Substitutions in a nanobody designed against a Pasteurella multocida Abi family protein

The starting design is a nanobody (VHH) that sits across helices and loops of an Abi family protein from Pasteurella multocida. All structures and outcomes here are computed, and none has been tested by experiment.

Target sequence: MKQLSNLEQFISKDRASTFLKFSKGCDIKALNLYFWNVEISCELLKVISGFEVYIRNAILNGIDNSLQDGLFNITFLGALKKKHLSSIFKKVKEIDKNIKFNPKNNIDKSNPIPNLNLAYKSKVVADMKFSFWEDVLNNKVLQSSLNLRIAFPHIPQGKTTSDIQKCIKKIRMIRNRICHNEHLLKKDIMGTLEEIFEVIGYISPDLVEFERNKEQVTNLLRLKPI

Starting design: QVQLQESGGGLVQAGGSLRLSCAASGSSSSFKDMDWDRQAPGKQRELVATIDDEEIAYYADSVKGRFTISRDNAKNTVYLQMNSLKPEDTAVYYCNAEQKNSRGDLRDYWGQGTQVTVSS

Co-folded model of the target and the binder:
């Protein structure tokens, strides 16, 4: 197959017409652009995947140094959005059948948040969605207690947990677009890559150097078939 | 049937400001990305600014710091505030709105364009 029109019945008219329009009606260039978008989406997702792991572990290090019992601090848990509290206790109840706490009910003397065995922490962390890590920096208990320089040793002066959360949200939205097979043709891909490197740099400049040396997004941007 | 109508174009002196609007009608469904593109005489159409349904915006380098895109999702309307205008900003400005259909495919809708002329 040498033209995008050869794929139309397999990818739909609307999707094919989008790439044809960006290629100014050139069907051969449209096919090249279609596959280029797949390639650059995959390469950007590799960088985003590393970012997600680095951010999760940085936030965890900050939590563990800021709060007694870390993630399982009772005041911190009580300040979480109900969806996150429910996700935590779904996993906790799989591990420990004796836990009676119901995260859907009001937190009071008849339904108190229990003291959790810290041995459960690693399994709970592994199960949390990235949206939890996005939201956790705005948790009021953590905001009042967090030494941000423990989590982000190289963060510039004047940056706050809100600035980091805003950046994480932008990157999650791009990730979701890739995972839904939505094209990136109108997205500022280089700007997204630089935002990722900026926030990784708050953790470690060595991580930025490592990611810059292996990423292929920059190379693919040079090769865009117009 | 979705229809986009641009307004706010006109003639302005260099250093001046204009505000473009684009209202989408003919659908109760929300839009994903909404964009402003432009086409100068003898040139290819280019992206100027885009804003997604979470109100995260991106700009062409040539307009960063001078132009601001915004949207009102309740009115299905996108705006472009253009400050510090230069003669090279002279173009027809087109509104684009992206909408996901029932099969999950993205479809682009385009307006007819509005002329912006910046005199020296």
């Amino acid at each position: 197959m040498k033209q995008l029109s050869n794929l139309e019945q397999f990818i739909s008219k609307d999707r094919a017409s989008t790439f044809l329009k960006f290629s100014k009606g050139c069907d051969i260039k449209a096919l090249n652009l279609y596959f280029w978008n797949v390639e650059i989406s995959c390469e950007l997702l590799k960088v985003i995947s590393g970012f997600e792991v680095y951010i999760r572990n940085a936030i965890l290090n900050g939590i563990d140094n800021s709060l007694q019992d870390g993630l399982f601090n009772i005041t911190f848990l009580g300040a979480l959005k109900k969806k996150h509290l429910s996700s935590i206790f779904k996993k906790v109840k799989e591990i420990d059948k004796n836990i009676k706490f119901n995260p859907k009910n009001n937190i009071d003397k008849s339904n108190p948040i229990p003291n959790l065995n810290l041995a459960y922490k690693s399994k709970v962390v592994a199960d949390m969605k990235f949206s939890f890590w996005e939201d956790v920096l705005n948790n009021k208990v953590l905001q009042s207690s967090l030494n941000l320089r423990i989590a982000f040793p190289h963060i510039p002066q004047g940056k706050t947990t809100s600035d980091i959360q805003k950046c994480i949200k932008k990157i999650r939205m791009i990730r979701n677009r890739i995972c839904h097979n939505e094209h990136l043709l109108k997205k500022d891909i280089m700007g997204t890559l630089e935002e990722i490197f900026e926030v990784i740099g708050y953790i470690s400049p060595d991580l930025v150097e490592f990611e810059r040396n292996k990423e292929q997004v920059t190379n693919l941007l040079r090769l865009k078939p117009i | 049937q979705v229809q986009l109508q641009e307004s706010g174009g006109g003639l302005v002196q260099a250093g001046g400001s204009l505000r473009l609007s684009c209202a989408a009608s003919g659908s109760s469904s929300s839009f994903k990305d909404m964009d402003w593109d432009r086409q100068a005489p003898g040139k290819q159409r280019e992206l100027v600014a885009t804003i997604d349904d979470e109100e995260i915006a991106y700009y062409a380098d040539s307009v960063k710091g001078r132009f601001t895109i915004s949207r009102d999702n309740a009115k299905n309307t996108v705006y472009l505030q253009m400050n510090s205008l230069k003669p090279e900003d002279t173009a027809v400005y087109y509104c684009n709105a992206e909408q996901k259909n029932s099969r999950g495919d993205l479809r682009d809708y385009w307006g007819q364009g509005t002329q912006v002329t910046v005199s020296s």

Numbering is sequential along each chain, with no antibody scheme. In the binder's CDR1, K32 forms a salt bridge with target E182, D33 with target R177 and K187, and D35 with target K186. In CDR2, E54 rests against target M173. In CDR3, E98 pairs with target R177, K100 and L106 meet target E182, N96 and D108 engage target K186, N101 and R107 hold target D14, and D105 hydrogen bonds to target S12. Each round alters the baseline, meaning the best design so far.

Q: What does D35F/I56D do?

A: Predicted binding is about the same, so the baseline stays. F35 lies against target K186 in place of a salt bridge, while CDR2 position 56 only grazes the target before and after. Binder N96 and D108 lose their bonds to target K186, but binder D37 pairs with it, which may compensate.

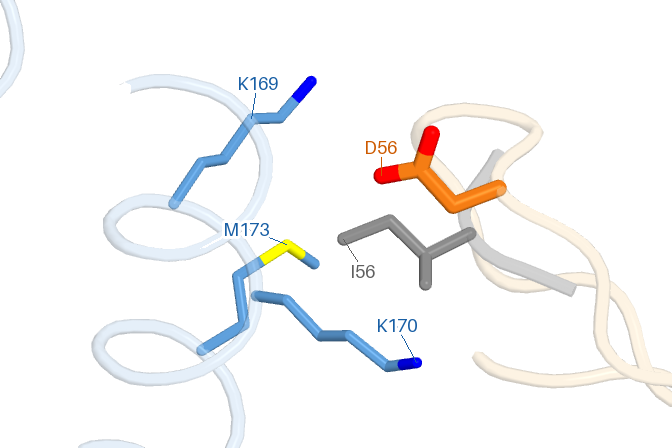
I56D near target K169, K170 and M173, with the old side chain gray, the new one orange and target residues blue. These views use one predicted model apiece and draw its polar contacts as dashes; the text goes by what most predictions agree on, which may be fewer bonds.

Q: How does K32Y/L106K fare?

A: It is predicted to bind more weakly and is dropped. Both original residues meet target E182, K32 by charge and L106 by packing. The variant cannot be placed reliably, so its contacts are unknown, though tyrosine cannot supply K32's charge.

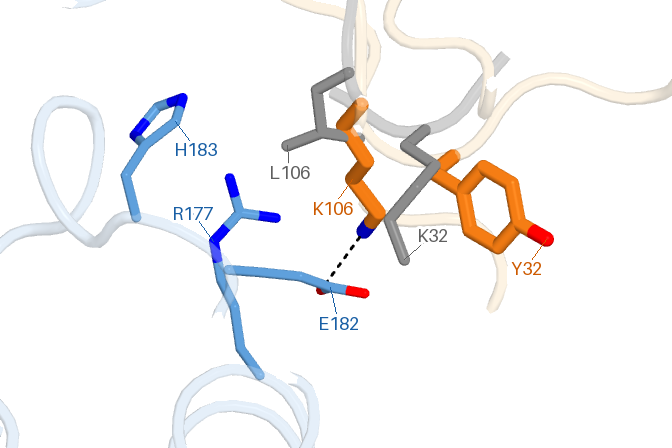
K32Y/L106K with target R177, E182 and H183.

Q: What about Y58F/R107K?

A: The modelled interface is about as good as before, and the baseline stands. Binder Y58 in CDR2 brushes target I174, whereas F58 rests on target D188. K107 keeps the positive charge but only skims target D14, losing the salt bridge. The effects may cancel, or both may be small.

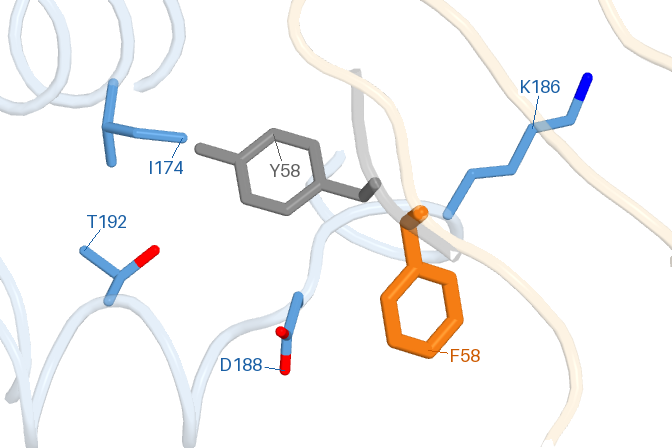
Y58F with target I174, K186, D188 and T192.

Q: What follows from E98D/D105N?

A: The pair is computed to be unfavorable and is set aside. No dependable pose emerges. Aspartate may be too short to keep binder E98's salt bridge to target R177, but neutralizing binder D105, the partner of target S12, could also matter.

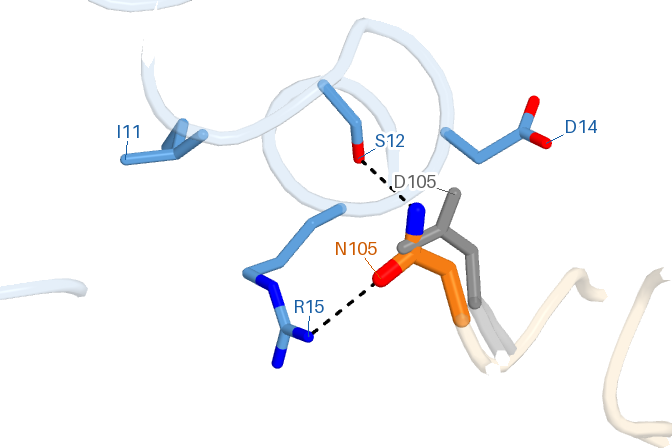
D105N beside target I11, S12, D14 and R15.

Q: What happens with D108N?

A: The design is predicted to bind more tightly and becomes the baseline. This CDR3 residue trades its salt bridge with target K186 for a hydrogen bond to target T18. Binder E98 picks up target K186 and H183, and framework W110 settles against target K21. Removing one of several acids around the target lysine may let the others pair better.

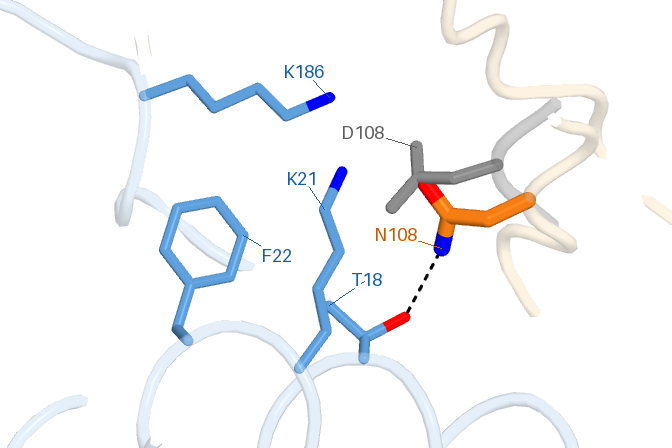
D108N among target T18, K21, F22 and K186.

Q: How does K32Y/R107N compare?

A: The modelled interface deteriorates sharply, and the baseline holds. The substitutions remove the positive charges facing target E182 and D14, and no reliable pose remains. Either loss could be responsible.

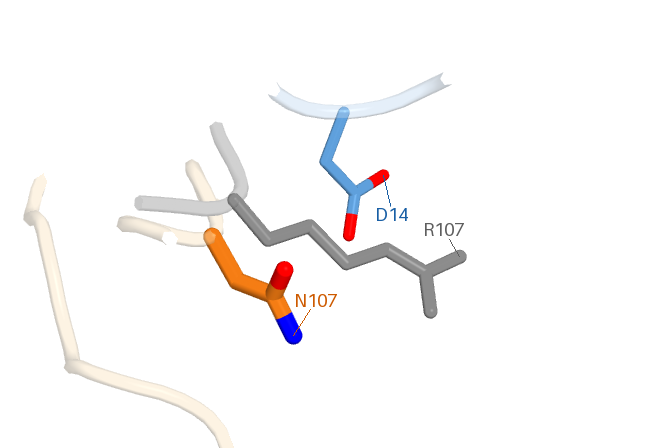
R107N beside target D14.

Q: What does N108K do?

A: It is computed to be strongly unfavorable and is dropped. Binder N108 hydrogen bonds to target T18, while the lysine variant has no trustworthy placement. A positive charge near target K21 and K186 plausibly meets repulsion.

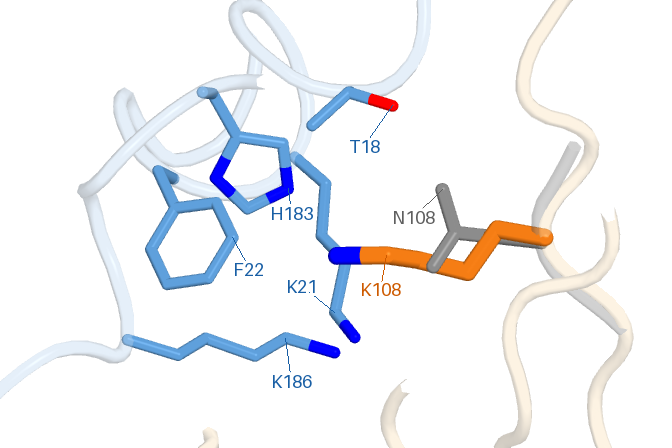
N108K laid onto the baseline pose, with target T18, K21, F22, H183 and K186.

Q: And D35Q?

A: Predicted binding is far weaker, so D35 stays. Glutamine cannot reproduce its salt bridge to target K186, and the pose becomes uncertain. Lost charge alone is an incomplete explanation, since phenylalanine here is tolerated alongside I56D in the starting design.

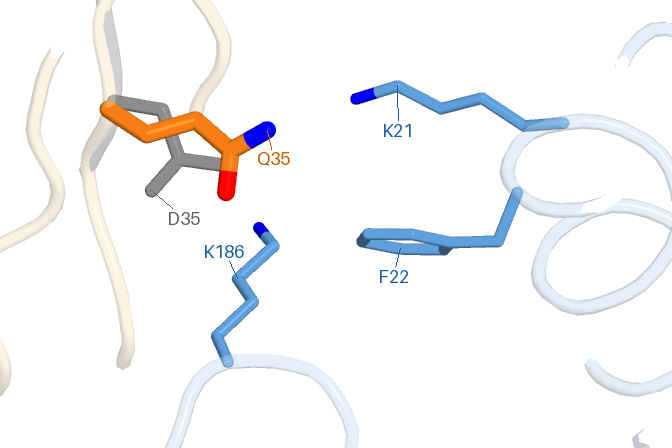
D35Q laid onto the baseline pose, with target K21, F22 and K186.

Q: How does K32S/N96Y fare?

A: The modelled interface deteriorates greatly, and neither substitution is kept. The original residues bond to target E182 and K186 respectively, and the variant finds no convincing pose. Serine lacks the charge and tyrosine may crowd the site. Every K32 replacement so far loses ground, but always alongside another substitution.

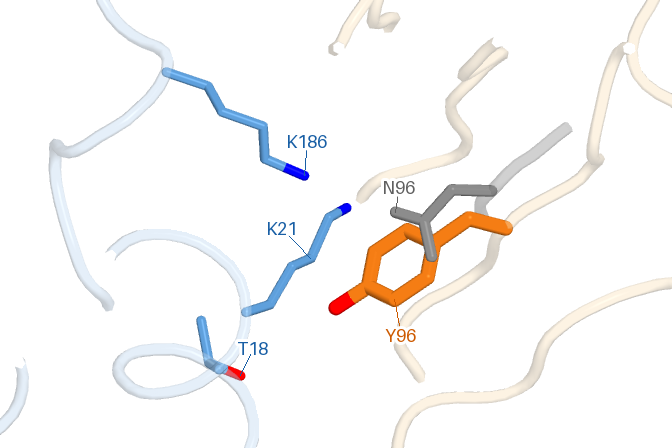
N96Y with target T18, K21 and K186.

Q: What comes of E98Y/R107F?

A: The variant is predicted to bind much more weakly and is discarded. Binder E98 links target R177, H183 and K186, while binder R107 pairs with target D14. Uncharged rings probably suit these polar partners poorly, although no reliable pose shows how.

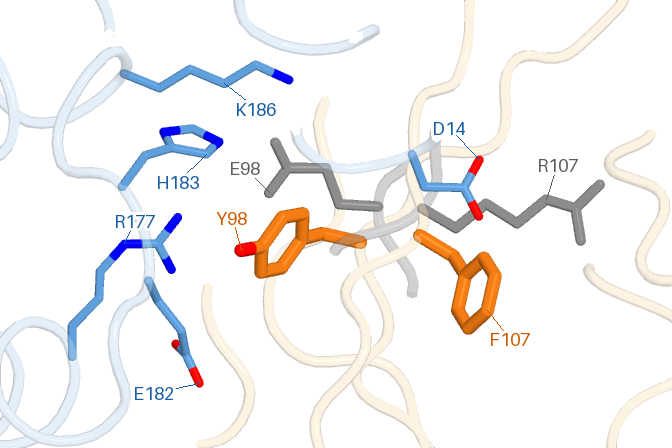
E98Y/R107F with target D14, R177, E182, H183 and K186.

Q: What about Y58E/K100H?

A: The modelled interface improves greatly, and both substitutions join D108N in the baseline. In CDR3, H100 hydrogen bonds to target E182 where lysine makes a salt bridge. E58 lies against target D188, as the tyrosine does, but brings like charges together. Salt bridges from binder D33 to target K187 and binder E98 to target R177 disappear. These contacts do not explain the gain, and neither substitution can be credited alone.

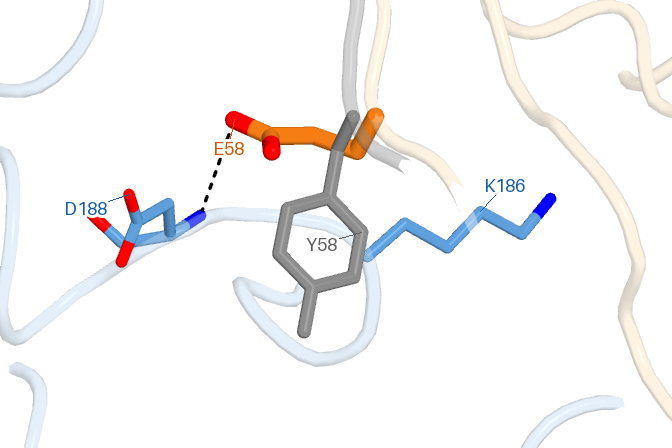
Y58E beside target K186 and D188.

Q: What follows from D33N/N108Y?

A: The pair is computed to be highly unfavorable, leaving the baseline in place. N33 hydrogen bonds to target K187 instead of pairing with target R177. Y108 gives up the hydrogen bond to target T18 and spreads over target T18, F22 and K186, while framework D37, Q44 and R45 lose contacts with target K21 and K24. The losses may outweigh the ring's added packing.

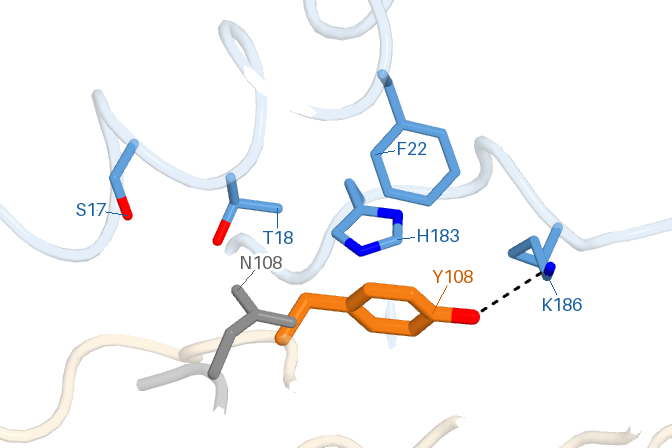
N108Y among target S17, T18, F22, H183 and K186.

Q: How does H100W/N108L compare?

A: It is predicted to bind more tightly and is carried forward as the baseline. W100 lies against target E182 in place of a hydrogen bond. L108 exchanges the bond to target T18 for packing against target S17 and K21, plus a backbone hydrogen bond to that serine. Binder E98 takes over target T18 while releasing target K186, and binder N96 bonds to target K21. Better packing may underlie the gain, with either substitution contributing.

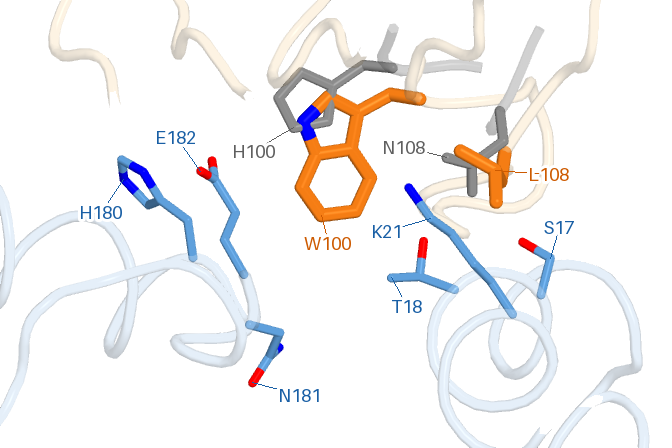
H100W/N108L with target S17, T18, K21, H180, N181 and E182.

Q: What happens with W100K/L108D?

A: Predicted binding weakens greatly, so W100 and L108 stay. The restored starting residues regain their salt bridges to target E182 and K186, but the binder shifts. Its D33 loses target K186 and its D35 loses the salt bridge to target K21. Packing appears to serve this pair of positions better than charge does.

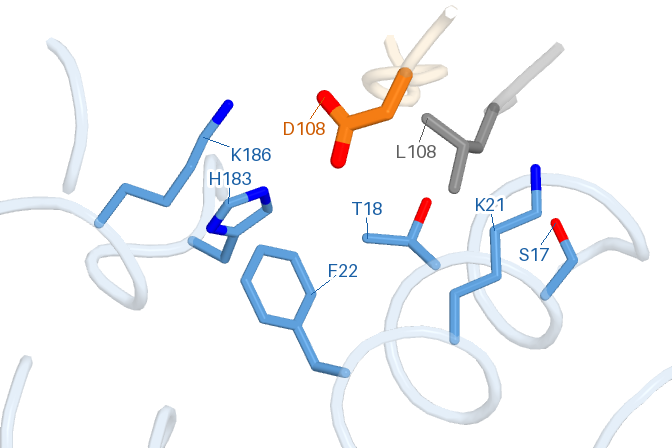
L108D among target S17, T18, K21, F22, H183 and K186.

Q: What does N101H do?

A: The modelled interface deteriorates markedly, and N101 is retained. Histidine keeps this CDR3 position's hydrogen bond to target D14, while binder D105 stops resting on target R15. The larger ring may disturb the loop, but the contacts hardly explain so large a drop.

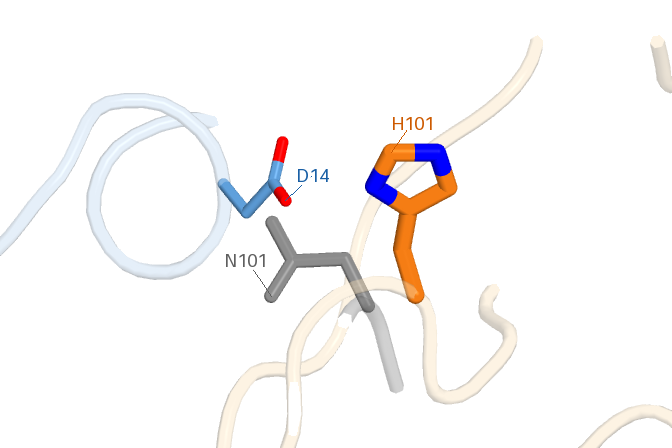
N101H beside target D14.

Q: How does N101T/L108G fare?

A: It is computed to be very unfavorable and is dropped. T101 only grazes target D14, losing the hydrogen bond, and G108 keeps no steady hold on target S17 or K21. New contacts from binder E58 to target D188 and binder E98 to target K186 apparently cannot compensate.

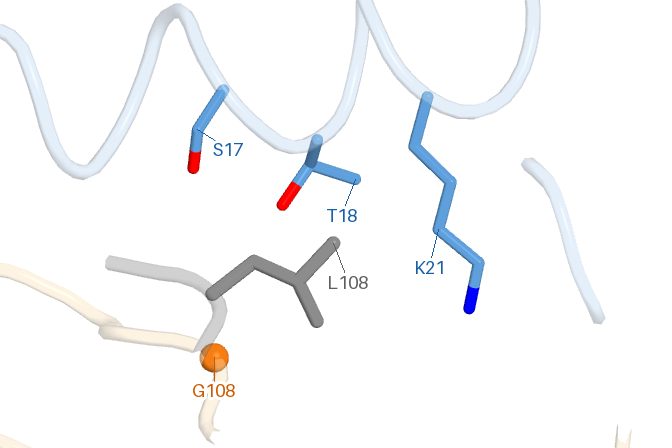
L108G with target S17, T18 and K21.

The best design overall carries Y58E/K100W/D108L. It has a confidently modelled interface and is predicted to bind far more tightly than the start.

Final design: QVQLQESGGGLVQAGGSLRLSCAASGSSSSFKDMDWDRQAPGKQRELVATIDDEEIAEYADSVKGRFTISRDNAKNTVYLQMNSLKPEDTAVYYCNAEQWNSRGDLRLYWGQGTQVTVSS

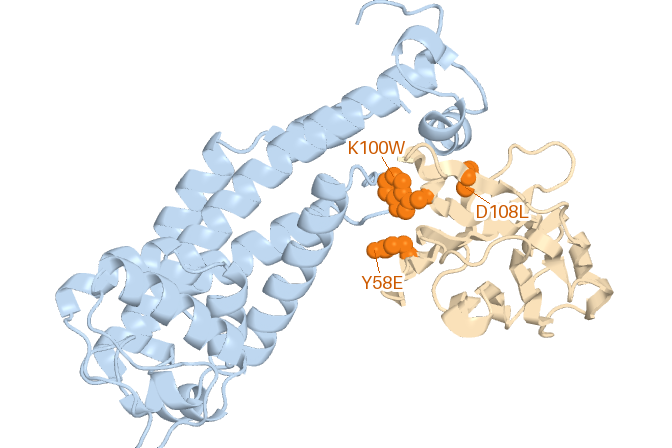
The whole final complex, with the target pale blue, the binder pale orange and the side chains of Y58E/K100W/D108L as orange spheres.

The predictions favor a binder that answers this target's charges. Binder acids D33, D35, D37 and D52 face the target's basic K21, R177, K186 and K187, while binder K32 and R107 meet target E182 and D14. Binder E98 supplies a long polar reach to target T18 and H183, and binder N101 and D105 fit around target S12, D14 and R15. Framework Q44, R45, L47 and W110 add support around target K21, F22 and K24.

The clearest single lesson is to leave binder position 108 uncharged. Asparagine is favored over aspartate and lysine, and leucine does better still when combined with W100 against target E182. Binder E58 accompanies a large gain, but its own role is unresolved. The predictions argue against D35Q and N101H and, on the evidence of paired substitutions only, against replacing binder K32, D33 or E98 or putting glycine or tyrosine at 108.